Q: What is the starting design, and how does it sit? The target is a FAS1 domain-containing protein from Bacteroidales, possibly just one domain.

Target: MKKIAKQIKGWMTILIFMLSVSSCIQDNFWYSGVSNGKFDGSLLEYLEAPGHSYNWDSTALMVRHAGEEIVRIFEGNDPDLKEITFFGPTNHSIRRYMLEKGIKRVTDMDPTWCAAQLKRHIVKGKIYRDDVPAGKPATSGAAVGEGGKDYTTLAGNRIHLYTYKTDYNGVAEMGPVTLFGSSLDSPFGVKNFEELASTNIEPNNCVVHSLGYDFTLGNM

Starting nanobody: QVQLQESGGGLVQPGGSLRLSCAASGFTVGDYPMNWVRQAPGEGREWVSSITPREGRTYYADSVKGRFTIARDNVKNTLYLLMDSLKSDDTAVYYCARDAQSDRDEDEDPFSWGQGTQVTVSS

Modelled complex:
């Protein structure tokens, strides 16, 4: 009985992994480049969609826990915020925060704090990767590098974005176009969140750019 | 039953090195995100390092980058933290933690913890 149940669990894990790998490969959080991430549904439906649980289930729980104002925004039902850009902390970002705070469940977080944090990740209007000006990383002693553009969130904090075309096999500008970012007004000073893991995910009401594994919730 | 047992802590001089081990049972260490977390007396927890499942990508807190290395051995089912160039600020209890990832219930604690191992860096 235990051996059979263990084997069945393993096969279901493999099947789920294969389906998720197909989806994750197309949505690859470690690859920024070609945009083909259209999703027929709201941002909240995107976060909760089958096959998205590995990256977004804690984020979706946080949105629902934050209350009706935030849920309305993520559903595309806020009349003043019909189109938004979401710089999405993934499950990893939220679980790192939980790990440091000793928090056991997403629903144990303060809902007012959750709402405030989510607003620090939202800019009004759609910002596609290719709309962002080219730029360079900061050099020693500078907060931000040359180029790029600053964007103000719903909470009033600033996010600096720039695009950069990396080299491929030593040939200049033959690599993918990459979107880089920094939080200028983090409570912990200027915080680079470097390469955004996946860009130009398009639910009906927004553009999503996922944050990398090393971004910790609360640092925006 | 998930169990994590840390070992390898001790007293070391500044600039010294230690290797911590976390023996895992009840799961395969390579299938889950694994973490090192530390806590000094009277302070909050501090995330130190993580390694991702399968591919084994590694991540480090700024306070330890270039000095600490996380690794795992899937044959021994053991997680490691190699600590070099130790400073007094590294004095803490070090914990190994497994993240249950996507197969947990949404309202349950995703982390399983070891009991910790003490690292003391003193002159």
């Amino acid at each position: 009985m235990k051996k059979i149940a263990k084997q069945i669990k393993g096969w279901m894990t493999i099947l789920i992994f294969m389906l998720s790998v197909s989806s994750c490969i197309q949505d690859n959080f470690w690859y920024s480049g070609v945009s083909n991430g259209k999703f027929d549904g709201s941002l909240l439906e995107y976060l909760e969609a089958p096959g998205h649980s590995y990256n977004w289930d804690s984020t979706a729980l946080m949105v629902r826990h934050a209350g009706e104002e935030i849920v309305r925004i993520f559903e595309g039902n806020d009349p003043d915020l019909k189109e938004i850009t979401f710089f999405g902390p993934t499950n990893h970002s939220i679980r790192r925060y939980m790990l440091e705070k000793g928090i056991k469940r997403v629903t144990d977080m303060d809902p007012t704090w959750c709402a405030a944090q989510l607003k620090r990740h939202i800019v009004k209007g759609k910002i596609y990767r290719d709309d962002v000006p080219a730029g360079k990383p900061a050099t020693s002693g500078a907060a931000v590098g040359e180029g790029g553009k600053d964007y103000t969130t719903l909470a009033g904090n600033r996010i600096h974005l720039y695009t950069y075309k990396t080299d491929y096999n030593g040939v200049a500008e033959m690599g993918p176009v990459t979107l880089f970012g920094s939080s200028l007004d983090s409570p912990f000073g200027v915080k680079n969140f470097e390469e955004l893991a996946s860009t130009n995910i398009e639910p009906n009401n927004c553009v999503v750019h996922s944050l990398g594994y090393d971004f910790t919730l609360g640092n925006m | 039953q998930v169990q994590l047992q840390e070992s390898g802590g001790g007293l070391v001089q500044p600039g010294g090195s230690l290797r911590l081990s976390c023996a895992a049972s009840g799961f395969t260490v390579g299938d889950y995100p694994m973490n090192w977390v530390r806590q000094a007396p009277g302070e909050g927890r501090e995330w130190v390092s993580s390694i991702t499942p399968r591919e084994g990508r590694t991540y480090y807190a700024d306070s330890v980058k270039g000095r600490f290395t996380i690794a795992r051995d899937n044959v021994k089912n053991t997680l490691y933290l190699l600590m070099d160039s130790l400073k007094s600020d590294d004095t803490a209890v070090y914990y190994c933690a497994r993240d249950a990832q996507s197969d947990r219930d949404e309202d349950e604690d995703p982390f399983s913890w070891g009991q910790g191992t003490q690292v003391t860096v003193s002159s």

A: All structures and outcomes here are computed predictions, not laboratory measurements. Numbering is sequential along each chain, with no antibody scheme.

The binder's framework and CDR3 meet a target helix bearing Arg95, Arg96, Met98, Leu99 and Glu100. Binder Asn35, Val37, Phe111 and Trp113 gather around target Leu99, while CDR2 rests on target Tyr213. Each step mutates the best design so far, called the template.

Q: What happens with isoleucine in place of Asp99, in CDR3?

A: Asp99 forms a salt bridge with target Arg95. The mutant ranks worse. Isoleucine lies against target Arg95 and Leu99, and the shifted binder gains hydrogen bonds elsewhere, but these probably cannot repay the lost charge pairing.

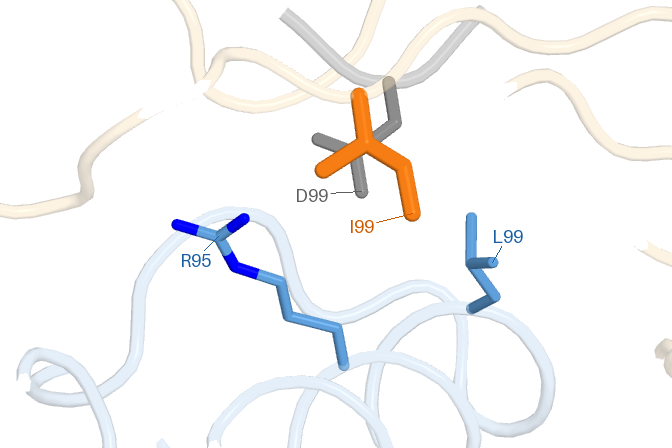
Isoleucine (orange) in place of Asp99 (gray), with target Arg95 and Leu99 (blue). These views use one predicted model apiece and draw its polar contacts as dashes; some don't hold up in repeat predictions, and the text doesn't count them.

Q: And valine in place of Pro110, also in CDR3?

A: Pro110 touches target Met98. By the model, this design is more likely to bind, and it becomes the template. The binder resettles, with valine contacting target Arg95 and Met98 and making a backbone-to-backbone hydrogen bond with target Lys104. Proline has no amide hydrogen to donate, which may explain the gain.

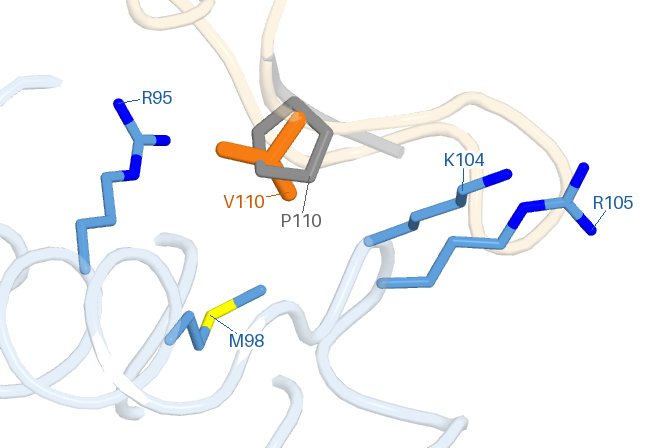
Valine in place of Pro110, with target Arg95, Met98 and Lys104.

Q: What about phenylalanine in place of Arg57 in CDR2, with histidine in place of Ser102 in CDR3?

A: Arg57 makes a salt bridge to target Asp27, and Ser102 hydrogen-bonds to target Asp57. The pair ranks better, so both are kept. In the altered pose, histidine hydrogen-bonds to target Ser53, while phenylalanine finds no consistent partner. These contacts do not readily explain the gain, and neither mutation can be credited alone.

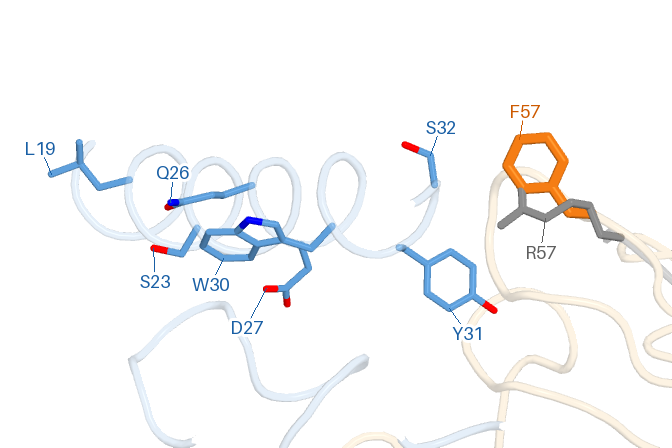
Phenylalanine in place of Arg57, with target Asp27, Trp30 and Tyr31.

Q: How about histidine in place of Tyr59 in CDR2, plus proline in place of Phe111 in CDR3?

A: Tyr59 leans on target Tyr213, and Phe111 spans target Arg95, Met98 and Leu99. This step ranks far worse. Histidine keeps its partner, but proline reaches only target Leu99. The binder moves, gaining salt bridges through its Lys65 but losing CDR3 hydrogen bonds. Stripping a large aromatic ring from the helix is a plausible cause, though the mutations are not separated.

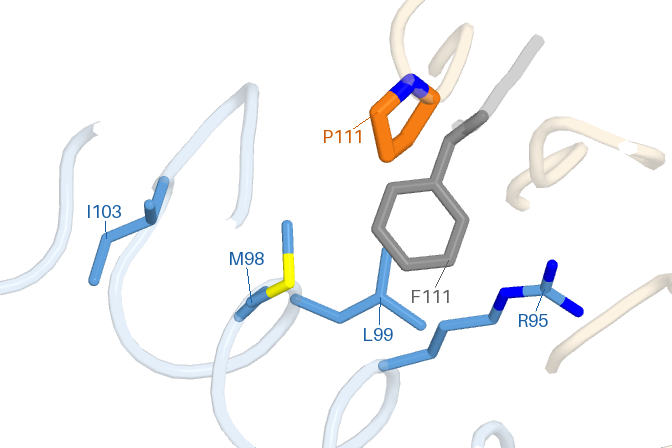
Proline in place of Phe111, with target Arg95, Met98 and Leu99.

Q: What if CDR3 takes arginine in place of Asp103 and aspartate in place of Glu106?

A: Asp103 hydrogen-bonds to target Ser58, touches target Leu61, and has a backbone hydrogen bond with the like-charged target Asp57. Glu106 contacts target Leu61 and Thr107. The model makes binding less likely. Aspartate retains the partners of Glu106, but arginine keeps only the backbone bond, and the pose changes. The lost contacts may outweigh any relief from repulsion.

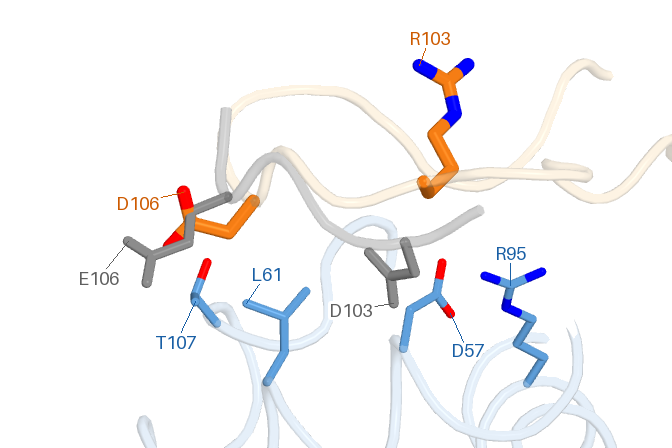
Arginine in place of Asp103 and aspartate in place of Glu106, with target Asp57, Leu61 and Thr107.

Q: And glycine in place of Arg54, in CDR2?

A: Arg54 has no lasting contact with the target. The ranking hardly moves, and the template stays. Glycine finds no partner either, so this side chain seems to matter little.

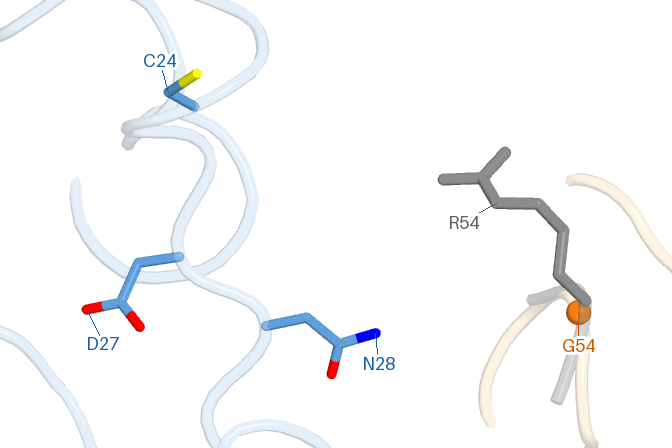
Glycine in place of Arg54, with target Cys24, Asp27 and Asn28.

Q: What does aspartate in place of Asn35 do in CDR1?

A: Asn35 sits against target Leu99. The design ranks about the same and is not adopted. Aspartate preserves that contact, probably because it is so similar in size.

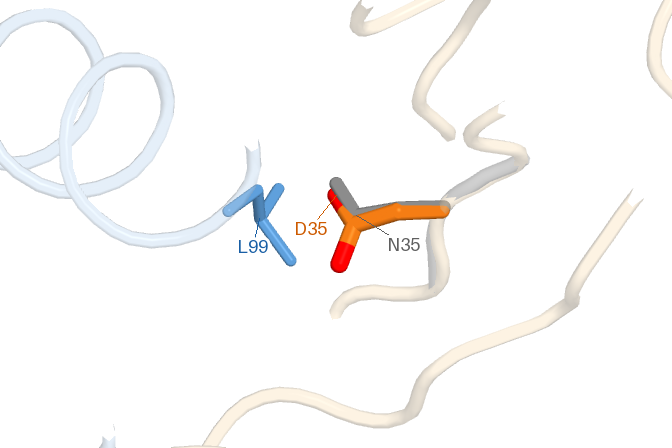
Aspartate in place of Asn35, with target Leu99.

Q: And tyrosine in place of Asn35?

A: Starting from the same contact with target Leu99, the result is again about level, so asparagine stays. Tyrosine also meets the leucine, although the binder shifts and sheds some CDR3 hydrogen bonds. The position appears to tolerate extra bulk.

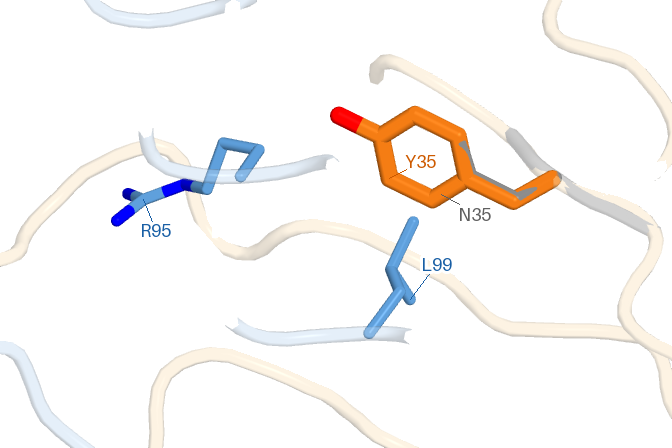
Tyrosine in place of Asn35, with target Leu99.

Q: What comes of tyrosine in place of Phe111?

A: Phe111 covers target Arg95, Met98 and Leu99. The mutant is less likely to bind, by the model. Tyrosine hydrogen-bonds to the backbone of target Arg95 and still touches target Leu99, but loses target Met98 as the pose adjusts. This largely hydrophobic patch seems to prefer a ring without a hydroxyl.

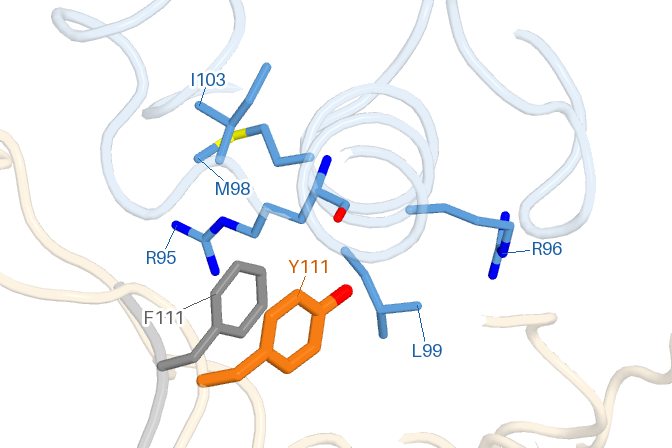
Tyrosine in place of Phe111, with target Arg95, Met98 and Leu99.

Q: How does glycine in place of Asp99 fare alongside tyrosine in place of Glu106?

A: In this template, Asp99 rests against target Arg95, and Glu106 against target Leu61 and Thr107. Together the mutations rank worse. Tyrosine holds those contacts and adds a backbone hydrogen bond with target Arg105, while glycine only grazes target Arg95. Removing the acid beside that arginine may be the cost, but either mutation could contribute.

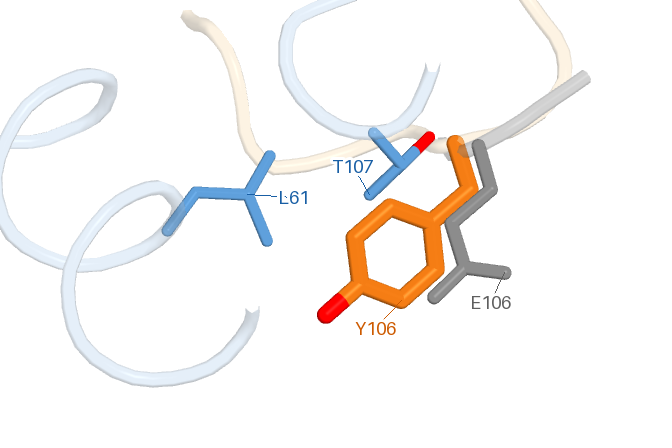
Tyrosine in place of Glu106, with target Leu61 and Thr107.

Q: And threonine in place of Asp99, on its own?

A: Asp99 again starts against target Arg95. Predicted binding becomes far less likely. Threonine still touches the arginine, which pairs with binder Asp103 in a shifted pose. As with isoleucine and glycine, the missing negative charge is the likely problem, though the contacts do not explain so large a drop.

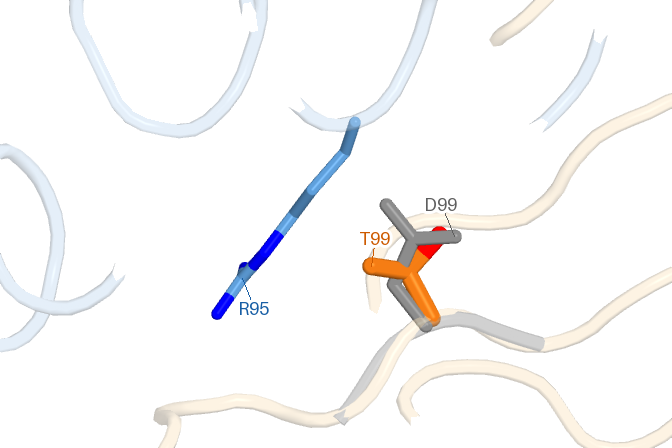
Threonine in place of Asp99, with target Arg95.

Q: What about asparagine in place of His102 and glutamine in place of Glu108, both in CDR3?

A: His102 hydrogen-bonds to target Ser53, while Glu108 just brushes target Lys104 and Arg105. The step is roughly neutral, leaving the template unchanged. Glutamine is equally peripheral, and asparagine only skims target Ser53, Asp57 and Arg95, suggesting that the histidine's bond is dispensable.

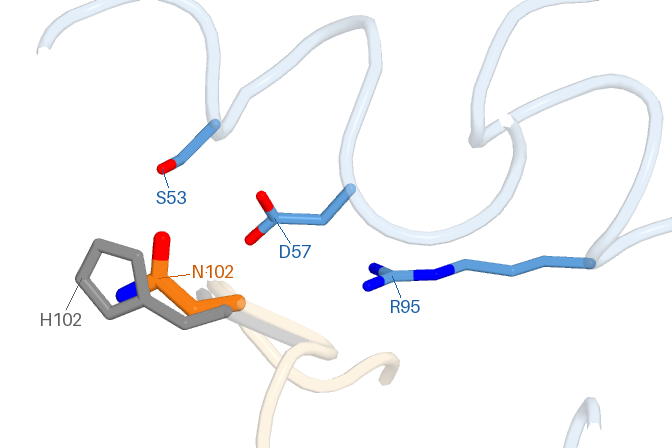
Asparagine in place of His102, with target Ser53, Asp57 and Arg95.

Q: And glutamate in place of Pro33, in CDR1?

A: Pro33 has no regular partner on the target. This design ranks better and becomes the template. Glutamate hydrogen-bonds to target Tyr54 and Tyr213 and lies against the latter, while binder His102 loses its bond. The longer side chain probably helps by bringing a hydrogen-bond acceptor within reach of the tyrosine hydroxyls.

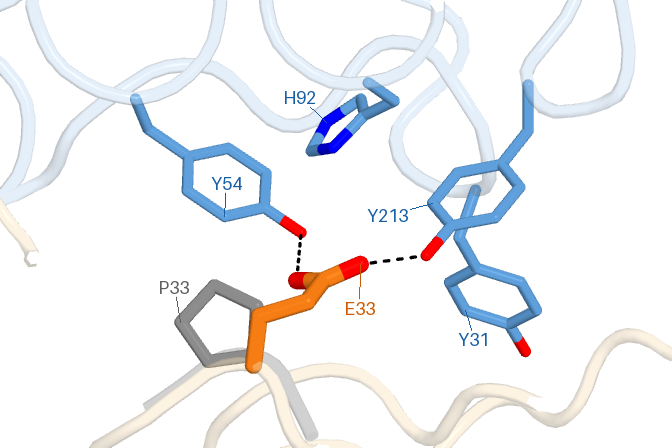
Glutamate in place of Pro33, with target Tyr54 and Tyr213.

Q: What follows from alanine in place of Asn35 with aspartate in place of Glu106?

A: Asn35 touches target Leu99, and Glu106 now touches target Thr107. The combination ranks worse. Alanine scarcely reaches the leucine, aspartate trades the threonine for a backbone hydrogen bond with target Arg105, and binder Phe57 loses a contact with target Tyr31. Shorter side chains may loosen the fit, though the blame cannot be divided.

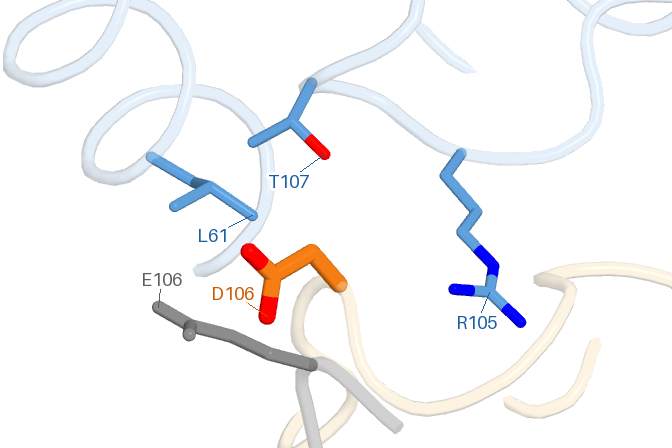
Aspartate in place of Glu106, with target Arg105 and Thr107.

Q: Which design comes out best overall?

A: It carries glutamate in place of Pro33, phenylalanine in place of Arg57, histidine in place of Ser102 and valine in place of Pro110. It ranks far better than the start, and its interface is predicted with confidence.

Final nanobody: QVQLQESGGGLVQPGGSLRLSCAASGFTVGDYEMNWVRQAPGEGREWVSSITPREGFTYYADSVKGRFTIARDNVKNTLYLLMDSLKSDDTAVYYCARDAQHDRDEDEDVFSWGQGTQVTVSS

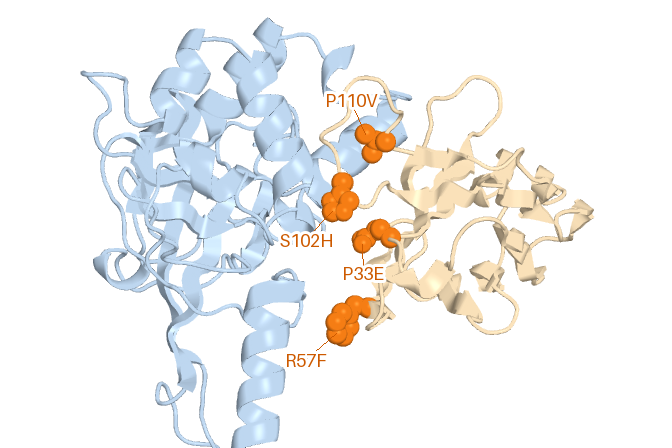
The final complex, with the target pale blue, the binder pale orange and the changed side chains as orange spheres.

Q: So what does this target want from a binder?

A: The predictions favor hydrophobic cover for the helix around target Met98 and Leu99, supplied by binder Phe111, Val37 and Trp113, with binder Asp99 facing target Arg95. They also favor a residue like valine at binder position 110, able to pack and hydrogen-bond through its backbone, and glutamate at position 33 to reach target Tyr54 and Tyr213. Binder Asp103 and Glu106 seem worth keeping, though that evidence comes from paired mutations.

There is more freedom at binder position 54, which accepts glycine, and position 35, which accepts aspartate or tyrosine. The predictions argue against removing the charge of Asp99 or replacing the plain ring of Phe111, even when new hydrogen bonds or salt bridges appear in exchange.